Antibody Fv variants against heat shock protein 15

Target, heat shock protein 15 (residues unprefixed): METAACRIDIWLWRARFVKTRGLAADLVERGAVRLTHHGRETRLDKASRCVHVGDLLTFAQNGRVVSLSVEALGERRGPAEEARALYSLTG

Starting Fv (heavy chain H:, light chain L:, each numbered sequentially): VH: QVQLVQSGAEVKKPGASVKVSCKASGYTFTSYAMHWVRQAPGQGLEWMGRIAPNSGDTKYAPRLQDRVTMTRDTSTSTVYMELSSLRSEDTAVYYCARTAANTLDYWGQGTTVTVSS VL: DVVMTQSPLSLPVTLGQPASISCKSSQSLVFPEGDNLLNWFQQRPGQSPRRLIYWASKRASGVPDRFSGSGSGTDFTLKISRVEAEDVGVYYCMQVLQAPITFGQGTRLEIK

In silico complex, binder last:
Amino acid sequence: METAACRIDIWLWRARFVKTRGLAADLVERGAVRLTHHGRETRLDKASRCVHVGDLLTFAQNGRVVSLSVEALGERRGPAEEARALYSLTG
Amino acid sequence: QVQLVQSGAEVKKPGASVKVSCKASGYTFTSYAMHWVRQAPGQGLEWMGRIAPNSGDTKYAPRLQDRVTMTRDTSTSTVYMELSSLRSEDTAVYYCARTAANTLDYWGQGTTVTVSS
Amino acid sequence: DVVMTQSPLSLPVTLGQPASISCKSSQSLVFPEGDNLLNWFQQRPGQSPRRLIYWASKRASGVPDRFSGSGSGTDFTLKISRVEAEDVGVYYCMQVLQAPITFGQGTRLEIK
Repeated sequence: METAACRIDIWLWRARFVKTRGLAADLVERGAVRLTHHGRETRLDKASRCVHVGDLLTFAQNGRVVSLSVEALGERRGPAEEARALYSLTG
Repeated sequence: QVQLVQSGAEVKKPGASVKVSCKASGYTFTSYAMHWVRQAPGQGLEWMGRIAPNSGDTKYAPRLQDRVTMTRDTSTSTVYMELSSLRSEDTAVYYCARTAANTLDYWGQGTTVTVSS
Repeated sequence: DVVMTQSPLSLPVTLGQPASISCKSSQSLVFPEGDNLLNWFQQRPGQSPRRLIYWASKRASGVPDRFSGSGSGTDFTLKISRVEAEDVGVYYCMQVLQAPITFGQGTRLEIK
């Protein structure tokens, strides 16, 4: 939709990187998530911070660094195929 | 419909640089990263790197990172790949390819770069 | 780097017969919350690569149903149920799990 913003905790949950929004909030609030928006990288500190299509996210998960580009915000936490369509890994 | 149109063939001498363009149309340019992949004559495919057009962020193949630069111009929906200090081994067809959902779904027509003395 | 190994590298096939191409990765391509991040591309003579299969088994739009992908982890297979003349070309697997993105060496399919 034209507003093109989603809370980081909701997006991580929709994309199935975490099982609950609470786990997403924990990840963000301990400083584990970096966001690049319009060329500016920041370390997120609140679960209510937003992501936009085209943003880059970097965070640790299961002992690995995940780096991805946001391609869609989604509307719900859908099945795995729907979640995988929200992003592409960027290495 | 998605279309990636690349600049024309180039002939270069060793030591020179080449800059290949890839103009995107038919989709929101800043939503999807663009990759560059090259193919030497009779050889397989080699990933060179990618650029996120919204941020300009890049990631390059380690073998090329000293010589490759990727940029974009969001106002013209165009990405560029510049390879410097050219060698005969850089003779190849250079492709741009869009990523979506962890796959390279659309490819440009290719740009032949020939490096010869 | 994740090494992608294809076999066979040359695959002569009689028209109408099945073809099968193997791709093995040096590391598992399973992403924690998703399917295997393995892709198959077709490159016809003189053309750009064309996507056939993504997520190991999902057929791309416009790709005939005689093409199918299977496999998981480190072992993947592309199958063509009945080879047609238009299938001549080189087939590549590609992993997108981690940079550098890497391709198999290619399998040249030709009609004998």

All structures and binding outcomes described here are computed predictions, not measurements.

1. H:R50K/L:D35Y probably impairs binding severely. In the starting design, which is the first parent, H:R50 of CDR-H2 hydrogen-bonds to target T90, and L:D35 of CDR-L1 forms a salt bridge with target R84. The variant cannot be placed reliably on the target. Lysine keeps the charge but may not reproduce arginine's hydrogen bonds, although the tyrosine could also contribute.

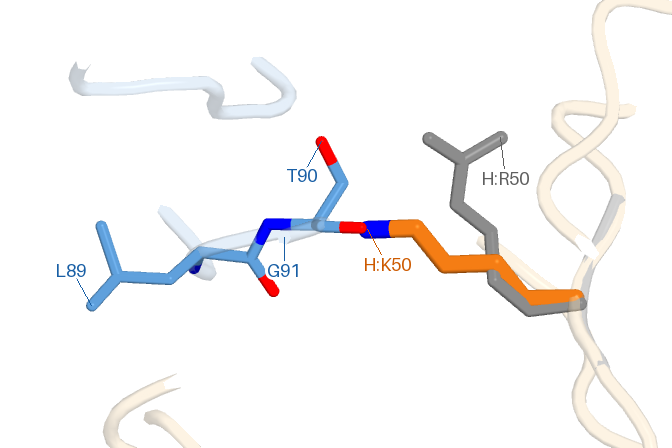
H:R50K overlaid on the parent's pose near target L89, T90 and G91, with the old side chain gray, the new one orange and the target blue. Each close-up shows one of several predicted models, with close polar atoms joined by dashes; the description keeps to bonds found in a majority of the models.

2. H:S55E/H:D57P, in CDR-H2, is probably a neutral change. H:S55 only grazes the target, whereas the longer glutamate rests against target H38. Proline keeps the aspartate's contact with target L56, and H:P53 gains contacts with target G54 and S69. The extra packing brings no evident benefit, and the parent is kept.

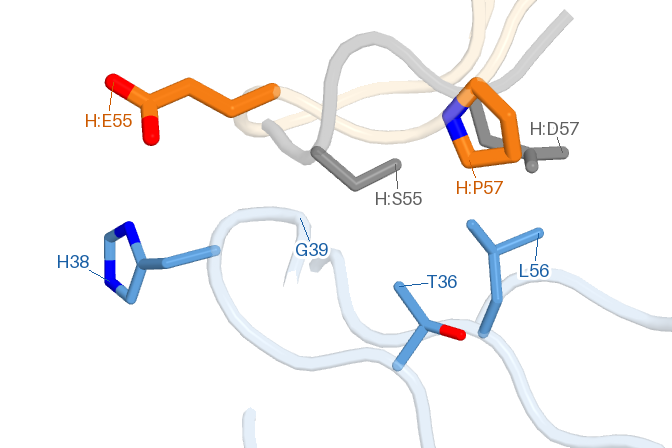
H:S55E/H:D57P with target T36, H38, G39 and L56.

3. The binder bearing L:E33K/L:L97A is predicted to hold the target far less well than the parent. L:E33 of CDR-L1 lies against target R16, while L:L97 of CDR-L3 just reaches target L89. No dependable binding mode emerges for the variant. Repulsion between the lysine and target R16 is a plausible cause, though the alanine is not tested separately.

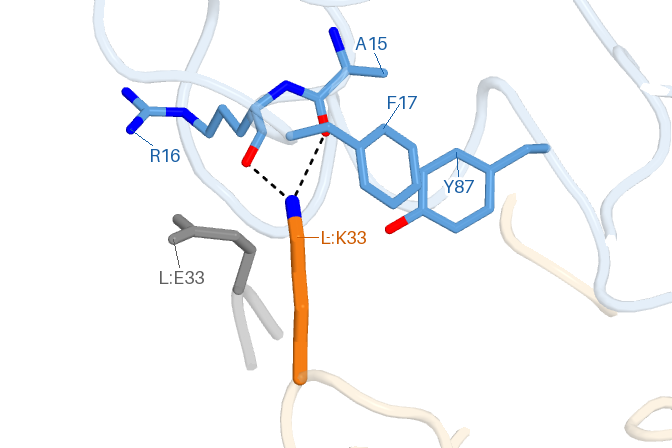
L:E33K with target R16, F17 and Y87.

4. Introduced into CDR-L1, L:F31H/L:P32Y is a large predicted setback for binding. L:F31 sits on a hydrophobic patch of target F17, V66, Y87 and L89, and L:P32 brushes target N62. The variant's placement is uncertain. The more polar histidine may suit this patch poorly, and replacing proline may also alter the loop.

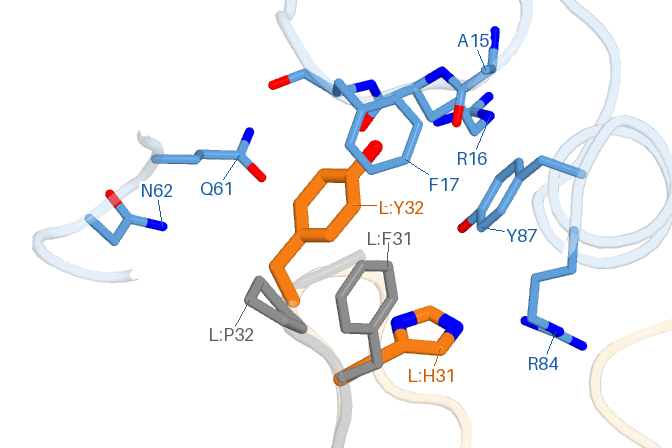
L:F31H/L:P32Y overlaid on the parent's pose near target F17, N62 and Y87.

5. L:G34L/L:L97I yields a binder modelled as equivalent to the parent, which is retained. In CDR-L1, leucine reaches target Y87 where glycine has no stable contact. In CDR-L3, isoleucine exchanges a marginal contact with target L89 for packing against target R64. H:R50 loses its hydrogen bond to the target T90 backbone, which may offset these gains.

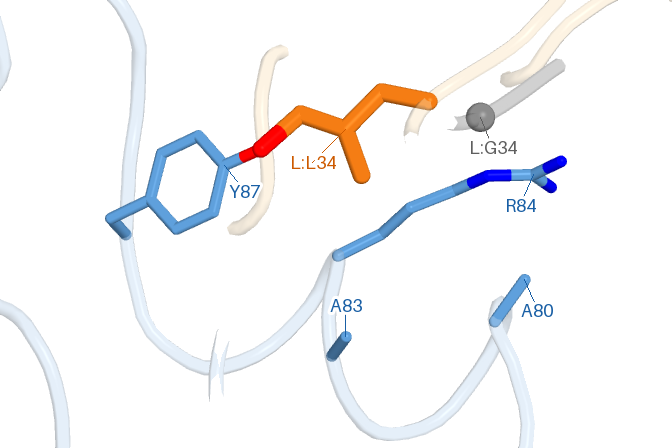
L:G34L with target A80, R84 and Y87.

6. After H:K59V/L:D35S, the predicted affinity is much lower. H:K59 of CDR-H2 hydrogen-bonds to the backbone of target G91, whereas valine makes no lasting contact. Serine at L:35 still touches target R84 but cannot form the salt bridge. Removing polar interactions without adding packing may explain the drop, but the share of each change is unknown.

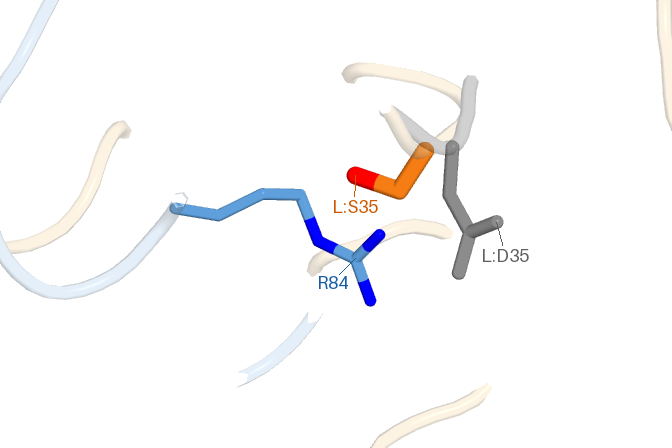
L:D35S with target R84.

7. H:Y32F/H:S55D probably impairs binding. In CDR-H1, phenylalanine lies against target E71 as tyrosine does, and in CDR-H2 aspartate makes firmer contact with target H38 than serine. The contacts therefore do not explain the decline, which could stem from either the missing tyrosine hydroxyl or the new aspartate.

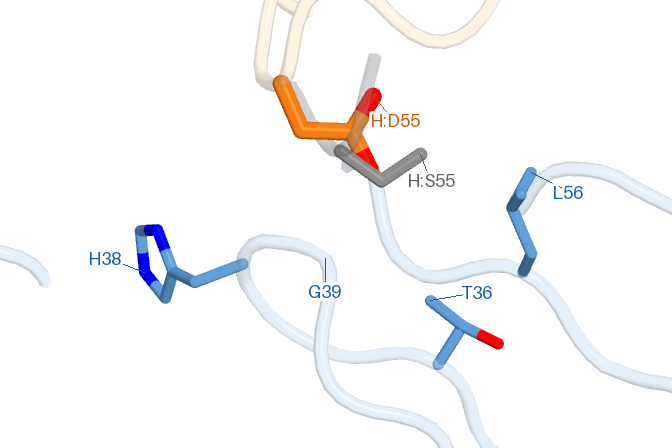
H:S55D with target T36, H38, G39 and L56.

8. The variant H:N102M/L:G34Q is probably a much worse binder. H:N102 of CDR-H3 hydrogen-bonds to the backbone of target Y87 and L89 and, through its own backbone, to target S88. L:G34 has no regular partner. The variant finds no reliable orientation, plausibly because methionine lacks the amide that pairs with this target strand, though the glutamine may play a part.

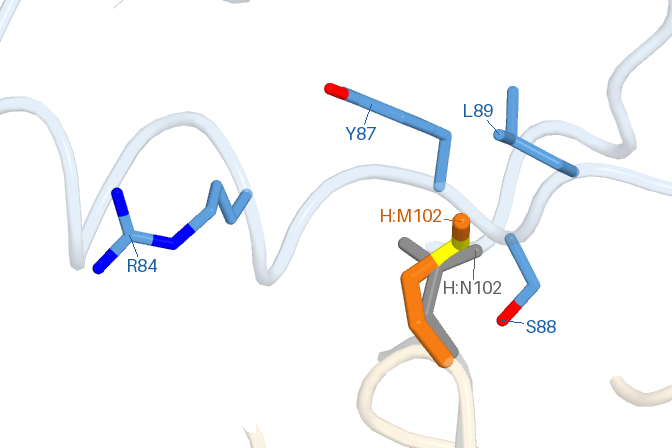
H:N102M overlaid on the parent's pose near target Y87, S88 and L89.

9. The binder bearing H:S31T/L:D35F is predicted to hold the target better than the parent, and it becomes the new parent. In CDR-H1, threonine turns serine's glancing contacts with target V53 and E71 into packing. Phenylalanine gives up the salt bridge but lies against target R84 and Y87, and the L:E33 backbone gains a hydrogen bond to target R84. Added nonpolar contact may outweigh the lost charge pair, though neither change can be credited alone.

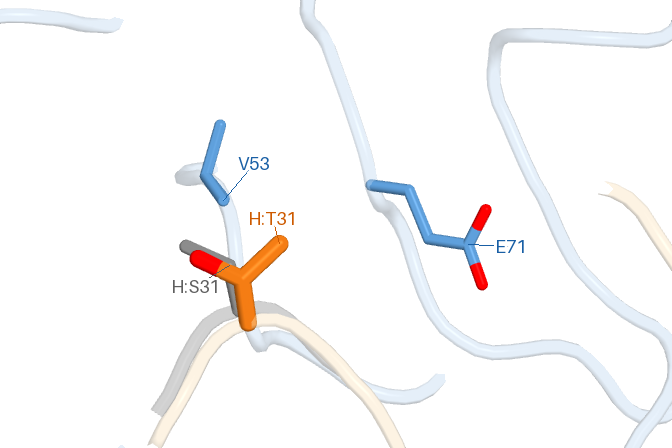
H:S31T with target V53 and E71.

10. Introduced into this parent, H:R50T/L:F31L is a major setback for modelled binding. The parent uses H:R50 to bond with the target T90 backbone and L:F31 to cover the hydrophobic patch. The new contacts cannot be assigned with confidence. Threonine is likely too short to replace arginine, and leucine lacks the flat aromatic face, so either could be responsible.

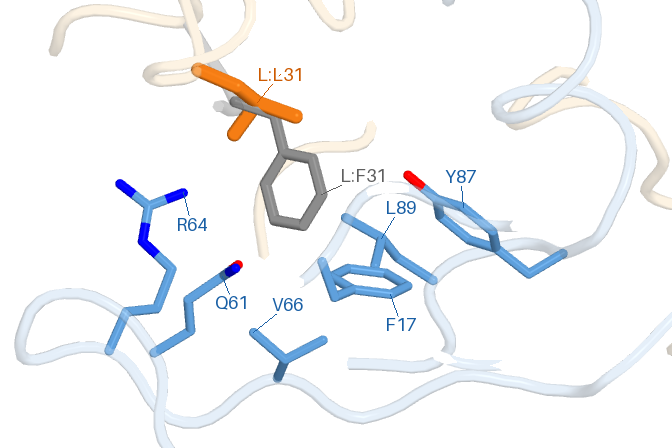
L:F31L overlaid on the parent's pose near target F17, V66, Y87 and L89.

11. H:N54Q/L:F31L is expected to yield a far looser binder. H:N54 of CDR-H2 hydrogen-bonds to the backbone of target G54, a geometry that the longer glutamine might disturb. No trustworthy complex is obtained. Both variants containing L:F31L fare badly, which suggests that the ring matters without isolating its effect.

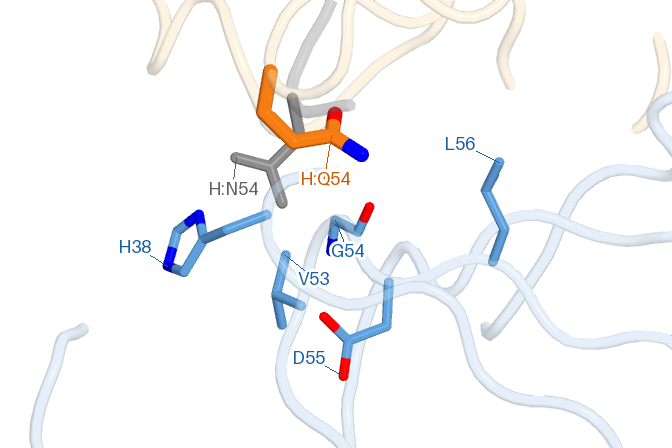
H:N54Q overlaid on the parent's pose near target H38, G54 and L56.

12. After H:T99L/L:A99G, the computed affinity is about the same, and the parent stays. In CDR-H3, leucine settles against target S88, which threonine only skims. In CDR-L3, glycine touches target G91 as lightly as alanine does. Neither original side chain appears essential in this parent.

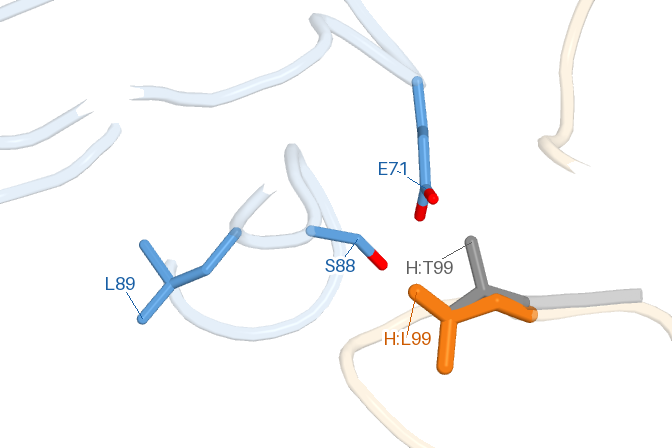
H:T99L with target E71, S88 and L89.

13. H:N54S/H:A100N probably makes no difference to binding and is not carried forward. Serine stays against target G54 but loses asparagine's hydrogen bond to its backbone, suggesting that this bond is dispensable. At H:100 in CDR-H3, asparagine remains at the fringe of target E71 and S88, much like alanine.

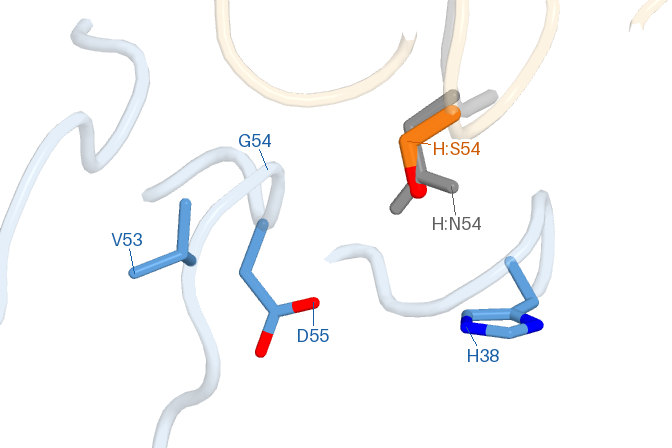
H:N54S with target H38, V53, G54 and D55.

14. The variant H:A52V/H:L104F is probably a better binder and becomes the parent. In CDR-H2, valine presses against target L56, a hydrophobic partner that alanine scarcely reaches. H:104 of CDR-H3 has no consistent target contact before or after, so any effect there is presumably indirect. Elsewhere, L:F31 gains contact with target R64, and L:A99 forms a backbone-to-backbone hydrogen bond with target G91. Either change may underlie the gain.

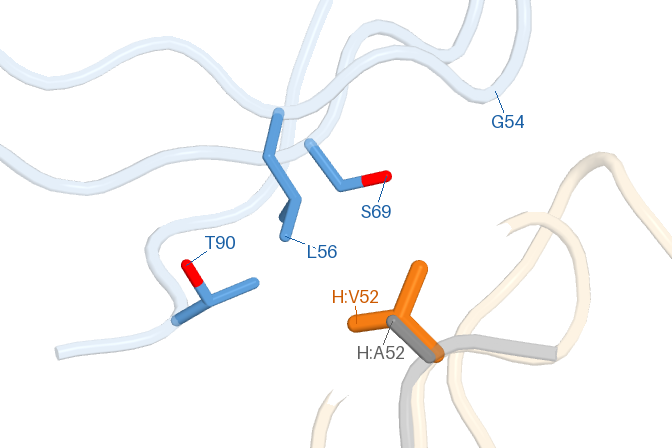
H:A52V with target G54, L56, S69 and T90.

15. The binder bearing H:T99L/L:P32L is predicted to hold the target about as well as the parent, which is kept. Leucine at H:99 again tightens the contact with target S88 without evident benefit. At L:32, faint contacts with target N62 and R64 give way to an equally faint one with target R16, so proline seems unnecessary there.

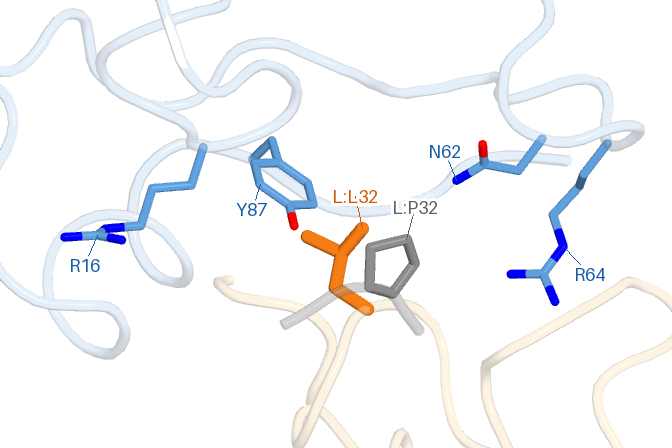
L:P32L with target R16, N62 and R64.

16. Introduced into CDR-L3, L:A99L/L:I101L is a predicted improvement and is carried forward. Leucine at L:99 packs against target G91 in place of alanine's backbone hydrogen bond, while L:101 stays without a stable contact. H:T99 now contacts and hydrogen-bonds to target S88, and H:N102 trades its bond to the target Y87 backbone for one to target R84. L:F31 loses contact with target R64 and V66. The gain may reflect this wider resettling more than any single contact.

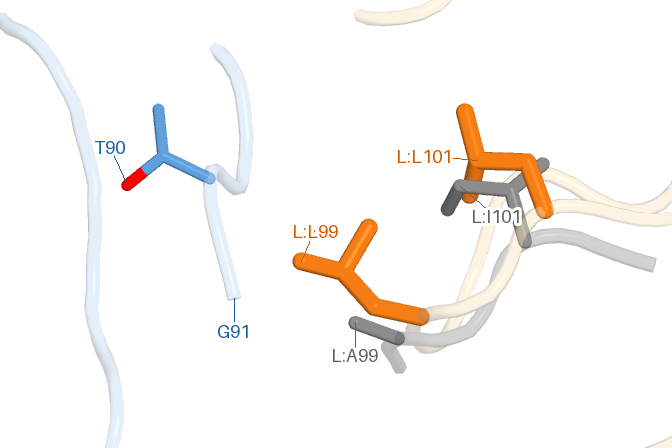
L:A99L/L:I101L with target T90 and G91.

17. H:A101N/H:N102Y, applied to CDR-H3, is expected to yield a much looser binder. In the parent, the H:A101 backbone hydrogen-bonds to target E71 and S88, and H:N102 bonds to target R84, S88 and L89. The variant has no well-defined bound position. A bulky tyrosine probably cannot sustain this close polar network, and enlarging H:101 may add crowding.

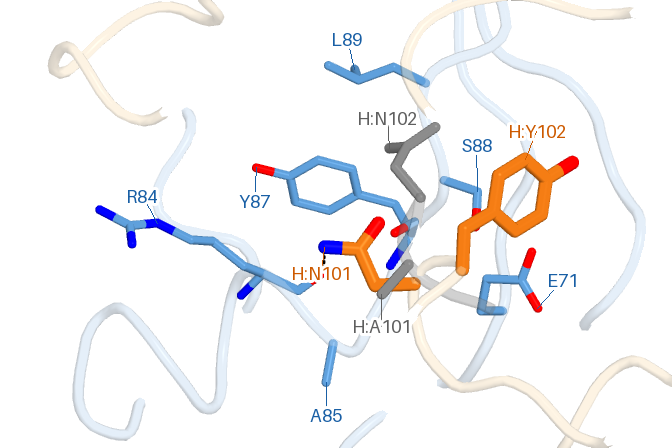
H:A101N/H:N102Y with target E71, R84, S88 and L89.

18. After H:N102Y/L:W55D, the predicted affinity is far lower. The H:N102 amide is again removed, along with the CDR-L2 tryptophan that lies across target helix residues E81 and R84. The resulting complex is too uncertain to read. Aspartate offers much less surface and might be repelled by target E81, but the tyrosine alone could account for the loss.

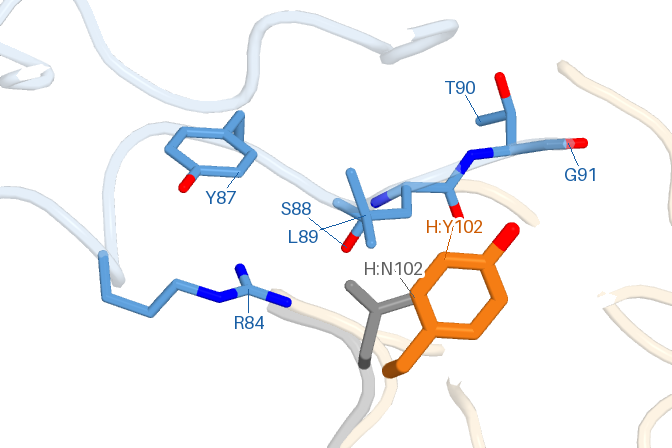
H:N102Y overlaid on the parent's pose near target R84, Y87, S88 and L89.

The best design overall is variant 16, which carries H:S31T/H:A52V/H:L104F/L:D35F/L:A99L/L:I101L and is predicted to bind far better than the starting Fv, with a confidently modelled interface.

Final Fv: VH: QVQLVQSGAEVKKPGASVKVSCKASGYTFTTYAMHWVRQAPGQGLEWMGRIVPNSGDTKYAPRLQDRVTMTRDTSTSTVYMELSSLRSEDTAVYYCARTAANTFDYWGQGTTVTVSS VL: DVVMTQSPLSLPVTLGQPASISCKSSQSLVFPEGFNLLNWFQQRPGQSPRRLIYWASKRASGVPDRFSGSGSGTDFTLKISRVEAEDVGVYYCMQVLQLPLTFGQGTRLEIK

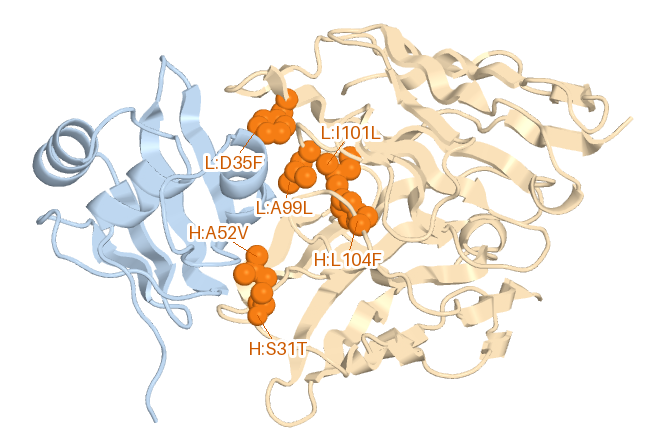
The whole final complex, with the target pale blue, the binder pale orange and the side chains that differ from the start as orange spheres.

The predictions favor a binder that hydrogen-bonds along target S88 to T90 and surrounds those bonds with aromatic packing. The polar core consists of asparagine at H:102, the backbone of H:A101 and arginine at H:50. Around it, L:F31 covers target F17, Y87 and L89, L:F35 and L:W55 lie on the helix bearing target E81 and R84, and H:Y32 meets target E71. Complementary charges pair L:E33 with target R16 and L:K58 with target E81.

The favored designs also have larger side chains with more nonpolar surface at lightly engaged positions: threonine at H:31 by target V53, valine at H:52 on target L56 and leucine at L:99 on target G91. Changes at H:99, H:100 and L:32, and serine at H:54, can be tolerated without predicted gain. The predictions disfavor variants that replace H:N102, H:R50 or L:F31, put a positive charge at L:33, or combine H:K59V with L:D35S or H:Y32F with H:S55D. The case for keeping L:W55 is less direct. Because every variant pairs two changes, each single-position preference remains an inference.